# Side-chain changes in a nanobody against a winged helix DNA-binding protein

The target is a winged helix DNA-binding protein from Actinomycetes, or possibly one domain of it: MTGVPQLDPVIHAQARLRVTATLATLCEGDRITFPRLQELLDMTAGNLSTHLRKLEEAGYVVITKAHERRTPVTYAELTRAGRRAFEDYTAALRSLLAPDAATGDPVGTDGLGADRDAAENGTRR

The starting nanobody, numbered sequentially along its chain: QLQLVESGGGLVQAGGSMRLSCAASRNIDAPLVGWHRQAPGKQRELVAKIVPDSTYYADSVKGRFTISRDNTKNTVYLQMNSLKVEDTAVYYCAALEFEGSKLYWGQGTQVTVSS

All structures and binding outcomes here are computed by a model that assesses predicted interfaces, and none is measured.

## Step 1: Phe98 to Tyr

Changing Phe98 to Tyr is predicted to destabilize the complex greatly. In the starting design, Phe98 in CDR3 rests against the target's His12, Ala13, Gln14 and Leu17, and its backbone hydrogen-bonds to His12. With tyrosine, the binder cannot be placed reliably. The only addition is a hydroxyl, which may be awkward to bury here. The starting design remains the template, the best design so far.

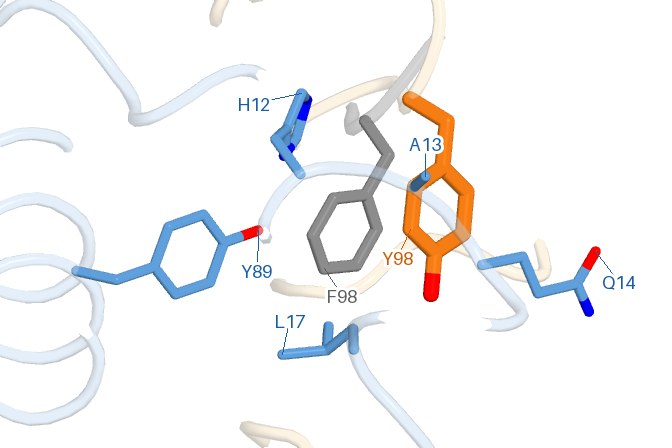
Phe98 to Tyr, with the old side chain gray, the new one orange and target His12, Ala13, Gln14 and Leu17 blue. Each close-up shows one of several predicted models, with close polar atoms joined by dashes; the text counts only contacts that most of the models share.

## Step 2: Asp53 to Leu, Tyr57 to Trp and Ala58 to Lys

In a word, the prediction for these CDR2 changes is better. Asp53 touches target Phe86 and Thr90 and forms a salt bridge with Arg94. In a shifted pose, Leu53 instead meets target Ala24, Thr25 and Phe86, a largely nonpolar patch that plausibly suits it. Trp57 gains contact with target Asp110 and Leu112, while position 58 has no lasting contact before or after.

Elsewhere, binder Asp29 pairs with target Arg18, and binder Ser101 reaches target Val4. No single change can take the credit, and all three enter the template.

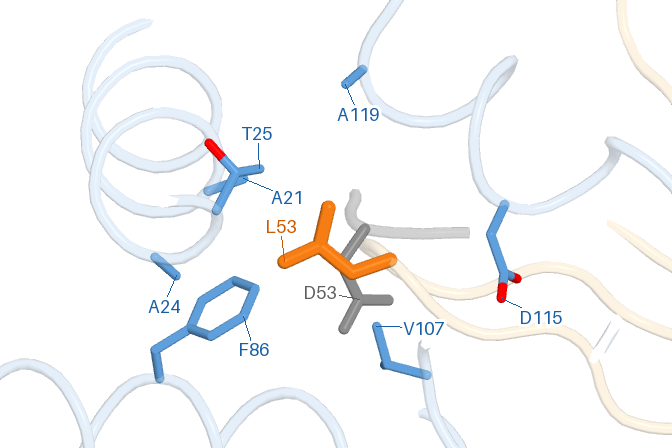
Asp53 to Leu, near target Ala21, Ala24, Thr25 and Phe86.

## Step 3: Leu96 to Tyr

If the binder's Leu96 becomes Tyr, the complex is expected to form far less readily. This CDR3 leucine lies against the target's own Leu96, and the variant yields no dependable pose. A larger, rigid ring with a polar tip probably fits poorly where two aliphatic side chains meet. The template keeps leucine.

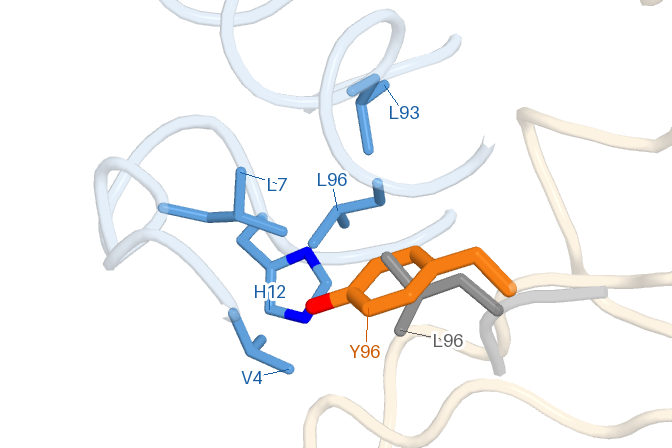
Binder Leu96 to Tyr, among target Val4, Leu7, His12, Leu93 and Leu96.

## Step 4: Leu53 to Phe

The computed outcome of Leu53 to Phe is a less stable complex. The ring keeps target Phe86 but exchanges Ala24 and Thr25 for Ala21. As the binder shifts, it gains contacts with target His12, but Asp29 loses its bonds to target Gln14 and Arg18, and Val51 leaves target Thr90. Making room for the ring seems to cost more than it returns, so Leu53 stays.

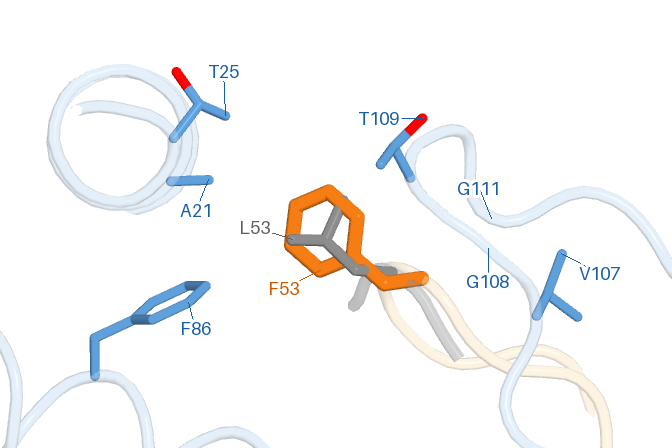
Leu53 to Phe, beside target Ala21, Thr25 and Phe86.

## Step 5: Tyr56 to Glu

The modelled verdict on Tyr56 to Glu is better. Tyr56 in CDR2 leans on target Arg94, and glutamate preserves that contact while adding a salt bridge. The pose adjusts so that binder Val51 and Ser54 also engage Arg94, although some contacts lapse, including the salt bridge from binder Asp29 to target Arg18. Giving Arg94 an oppositely charged partner is the likely benefit. Glu56 joins the template.

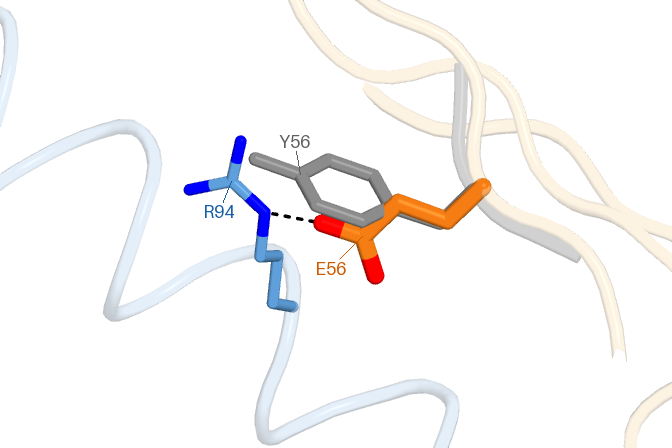
Tyr56 to Glu beside target Arg94, with the old binder overlaid on the new pose.

## Step 6: Leu32 to Val, Glu56 to Gln and Phe98 to Tyr

With these changes, the complex is predicted to form much less readily. Leu32 in CDR1 spans target Leu93, Leu96 and Leu97, whereas the shorter valine reaches only Leu93. Uncharged Gln56 still touches target Arg94 but loses the salt bridge. In this variant's different pose, Tyr98 retains the contacts of phenylalanine and adds a hydrogen bond to the backbone of target Leu112. Lost packing, lost charge and the tyrosine could each contribute, and none of the changes is kept.

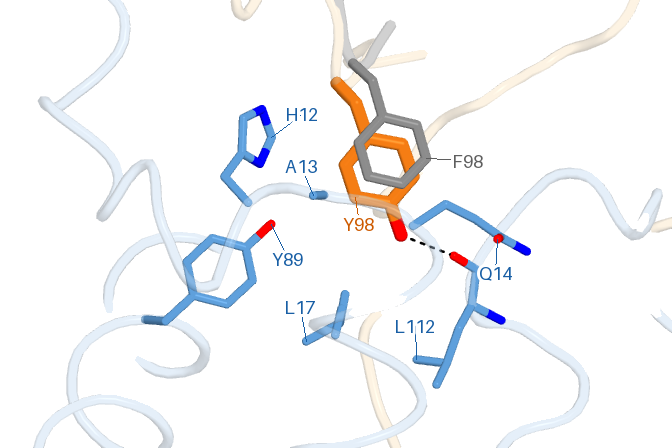
Phe98 to Tyr near target His12, Gln14, Leu17 and Leu112, with the old binder overlaid on the new pose.

## Step 7: Ser54 to Glu, Phe98 to Asn and Leu103 to Tyr

Together, these changes strongly destabilize the modelled complex. In the template, Ser54 hydrogen-bonds to target Arg94, Phe98 covers the patch around target His12, and Leu103 in CDR3 touches target Leu97. The variant has no trustworthy pose from which to read new contacts. Replacing an aromatic ring with a small amide is a plausible cause, but the other changes may matter too. The template stands.

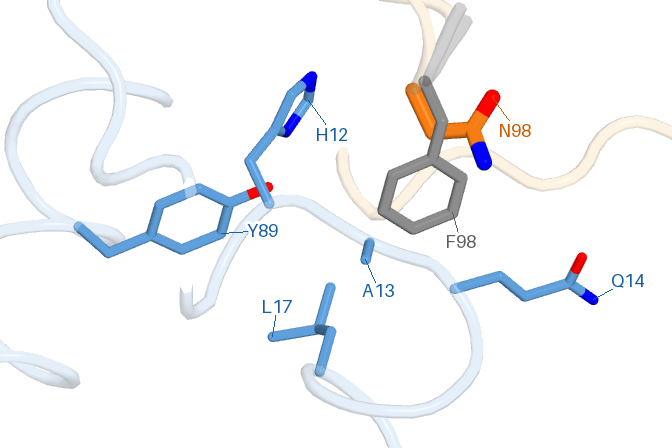
Phe98 to Asn near target His12, Ala13, Gln14 and Leu17, with the variant overlaid on the template's pose.

## Step 8: Asp29 to Ile, Leu96 to Arg and Phe98 to Val

Summed up briefly, this combination is predicted to be far worse. Its placement is uncertain, so only the old contacts offer clues. Isoleucine cannot supply a side-chain hydrogen bond to target Gln14, the partner of Asp29 in CDR1. Arginine brings charge to a position facing target Leu96, and valine offers much less surface than Phe98. Any of these could hurt, and all are discarded.

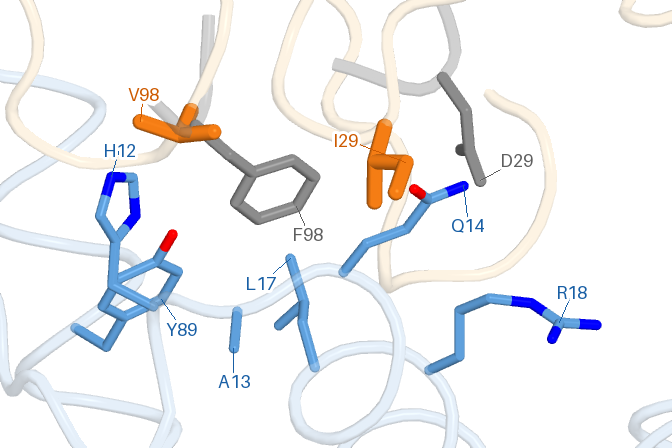
Phe98 to Val and Asp29 to Ile near target His12, Gln14, Leu17 and Arg18, with the variant overlaid on the template's pose.

## Step 9: Trp57 to Tyr

If Trp57 returns to Tyr, the complex is expected to form more readily. In the current template the tryptophan no longer has a persistent target contact, and tyrosine makes none either. The pose moves, but the contacts do not explain the gain. Tyr57 is carried forward, showing that one member of a favorable group of changes can be dispensable.

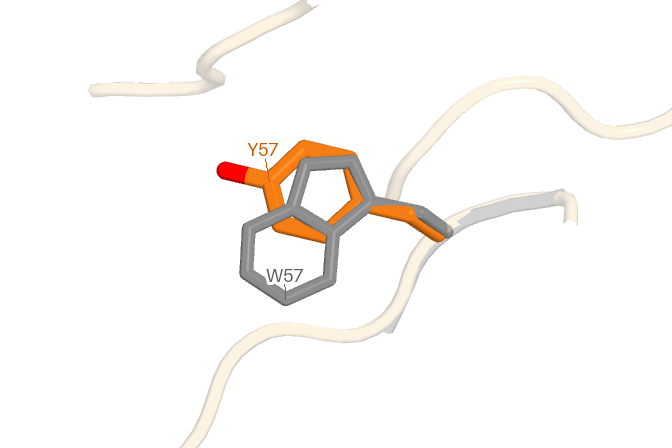
Trp57 to Tyr, with the old binder overlaid on the new pose and no target residue close enough to draw.

## Step 10: Lys49 to Gln

Lys49 to Gln is computed to stabilize the complex. Lys49 in CDR2 sits against target Arg94 and Leu97 and hydrogen-bonds to the Arg94 backbone. After a shift in pose, glutamine only grazes them, so the contacts alone do not account for the result. One possibility is that removing a positive charge beside the arginine relieves repulsion. Gln49 enters the template.

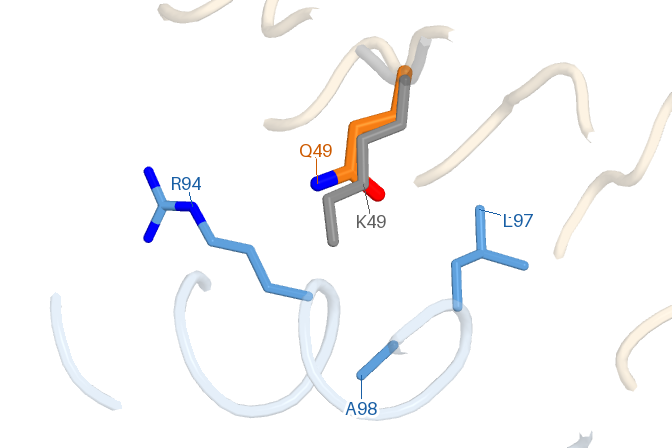
Lys49 to Gln, near target Arg94, Leu97 and Ala98.

## Step 11: Leu53 to Ile

For Leu53 to Ile, the prediction comes down to much worse. Leu53 now contacts target Ala21, Thr25 and Phe86. Isoleucine loses Thr25, the pose moves, and binder Leu32 parts from target Leu96. The two isomers are similarly hydrophobic, so shape is the likely issue: isoleucine branches closer to the backbone. The template retains leucine.

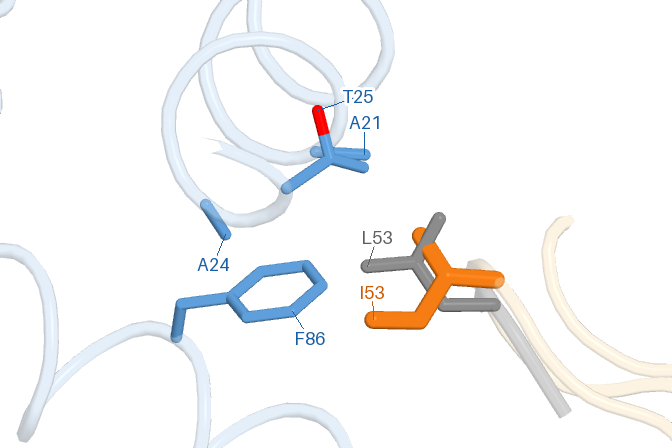
Leu53 to Ile, beside target Ala21, Ala24, Thr25 and Phe86.

## Step 12: Gly34 to Phe, Leu96 to Asn and Phe98 to Ala

If the binder takes these changes, its complex is predicted to form far less readily. Gly34 in CDR1 only brushes target Leu97, and there may be no room for a ring there. Asparagine makes the partner of target Leu96 polar, while alanine removes the ring beside target His12. No convincing pose emerges, and the effects cannot be separated. The template is unchanged.

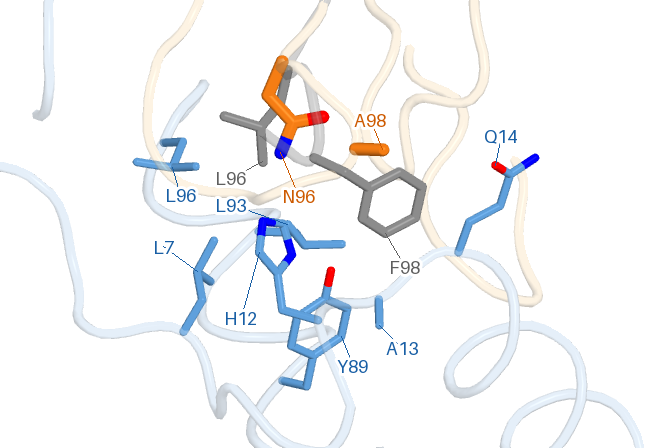
Binder Phe98 to Ala and Leu96 to Asn near target His12, Gln14, Leu93 and Leu96, with the variant overlaid on the template's pose.

## Step 13: Asp29 to Gln, Val51 to Glu and Leu96 to Met

The predicted outcome of this set is a much less stable complex. Locally, each change looks reasonable. Gln29 keeps the hydrogen bond to target Gln14, Glu51 gives up target Thr90 but forms a salt bridge with Arg94, and Met96 touches target Leu93 as well as Leu96.

However, the pose shifts: binder Leu32 loses target Leu96, and framework residues His36 and Trp105 lose a hydrogen bond and packing, respectively, with target Leu97. These losses may outweigh the local gains, and the set is dropped.

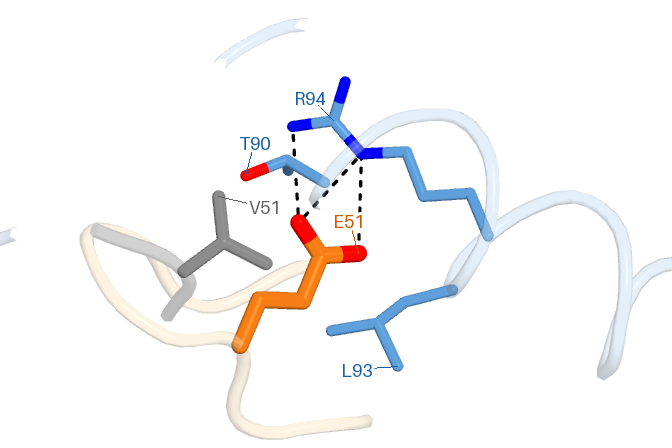
Val51 to Glu, beside target Thr90, Leu93 and Arg94.

## Step 14: Phe98 to Trp

In a word, Phe98 to Trp is predicted to be neutral. Despite a shift in pose, tryptophan keeps the packing against target His12, Ala13, Gln14 and Leu17 and the backbone hydrogen bond to His12. Since a larger ring is tolerated, tyrosine's difficulty probably lies in its hydroxyl more than its bulk. With no clear gain, Phe98 stays.

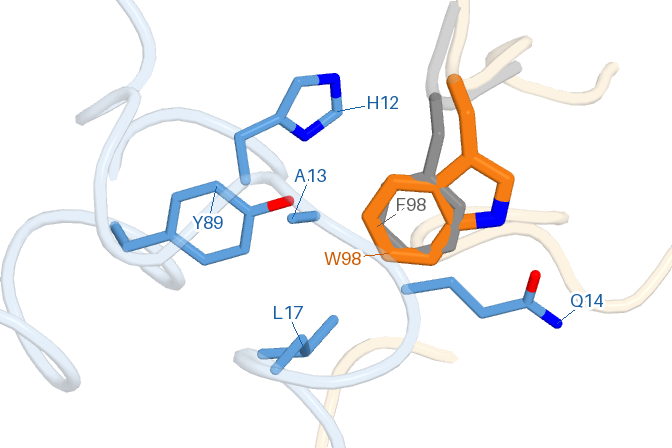
Phe98 to Trp near target His12, Ala13, Gln14 and Leu17, with the old binder overlaid on the new pose.

## Step 15: Val33 to Phe

If Val33 becomes Phe, the complex is expected to form about as readily. The pose shifts, but either residue at this CDR1 position makes only glancing contact with target Leu97. The extra nonpolar surface apparently finds nothing useful to cover, and the template keeps valine.

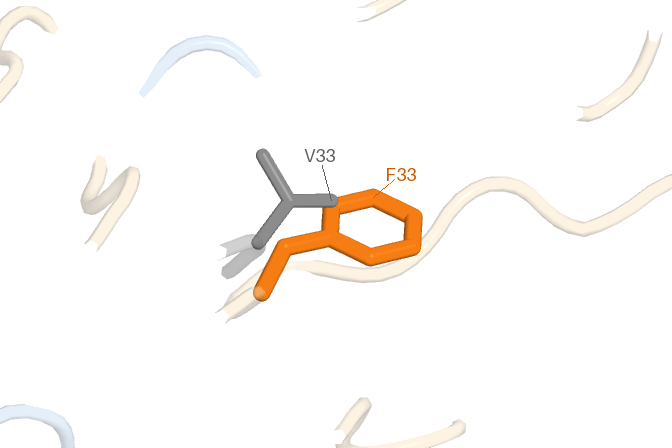
Val33 to Phe, with no target residue near enough to show.

## Step 16: Val33 to Ser

Val33 to Ser leaves the computed stability essentially unchanged. Serine, like valine, scarcely reaches target Leu97, although binder His36 stops packing against that leucine as the pose moves. Tolerance of both a large ring and a small polar group suggests that this side chain contributes little to the interface. Valine remains.

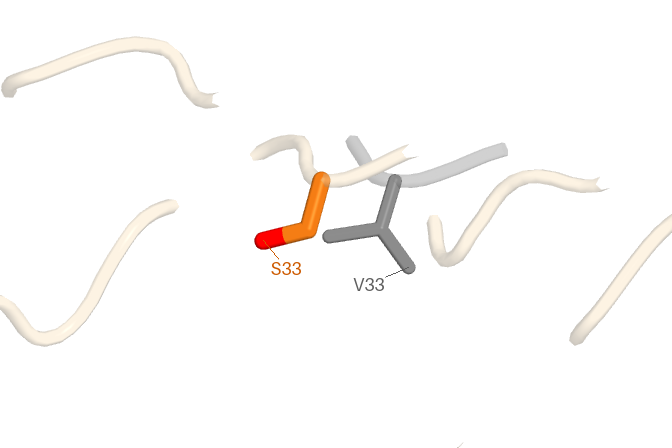
Val33 to Ser, with no target residue within drawing range.

## The final design and what the target favors

The best design overall is the template from step 10: QLQLVESGGGLVQAGGSMRLSCAASRNIDAPLVGWHRQAPGKQRELVAQIVPLSTEYKDSVKGRFTISRDNTKNTVYLQMNSLKVEDTAVYYCAALEFEGSKLYWGQGTQVTVSS

It carries Lys49 to Gln, Asp53 to Leu, Tyr56 to Glu and Ala58 to Lys. It is predicted to bind far better than the start, and its interface is modelled with confidence.

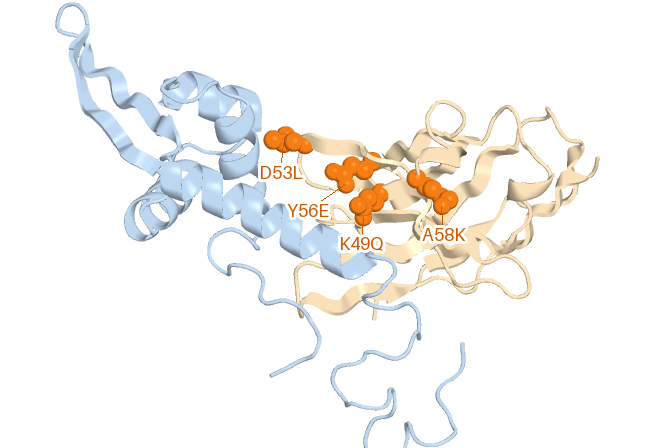
The final complex, with the target pale blue, the binder pale orange and side chains that differ from the start as orange spheres.

The predictions favor a binder that covers the target's helical Leu93, Leu96 and Leu97 with mostly nonpolar side chains. Binder Pro31, Leu32, Leu96 and Leu103 do this, supported by framework His36, Leu46 and Trp105. The patch around target His12 and Leu17 favors Phe or Trp at binder position 98, flanked by hydrogen bonds from Asp29 to target Gln14 and from Ser101 to target His12.

In CDR2, Val51 and Pro52 extend the packing, and leucine at 53 suits target Ala21, Thr25 and Phe86 better than Phe or Ile. Near target Arg94, the predictions prefer negatively charged Glu at binder position 56 and neutral Gln over Lys at 49. Position 33 is tolerant, 57 does better with Tyr than Trp, and Lys58 is never tested alone.

They argue against tyrosine at binder positions 96 and 98 and, less certainly because the changes come in groups, against shrinking Leu32 or Phe98 or making position 96 polar. A new salt bridge or hydrogen bond appears worth having only when the surrounding nonpolar packing largely survives.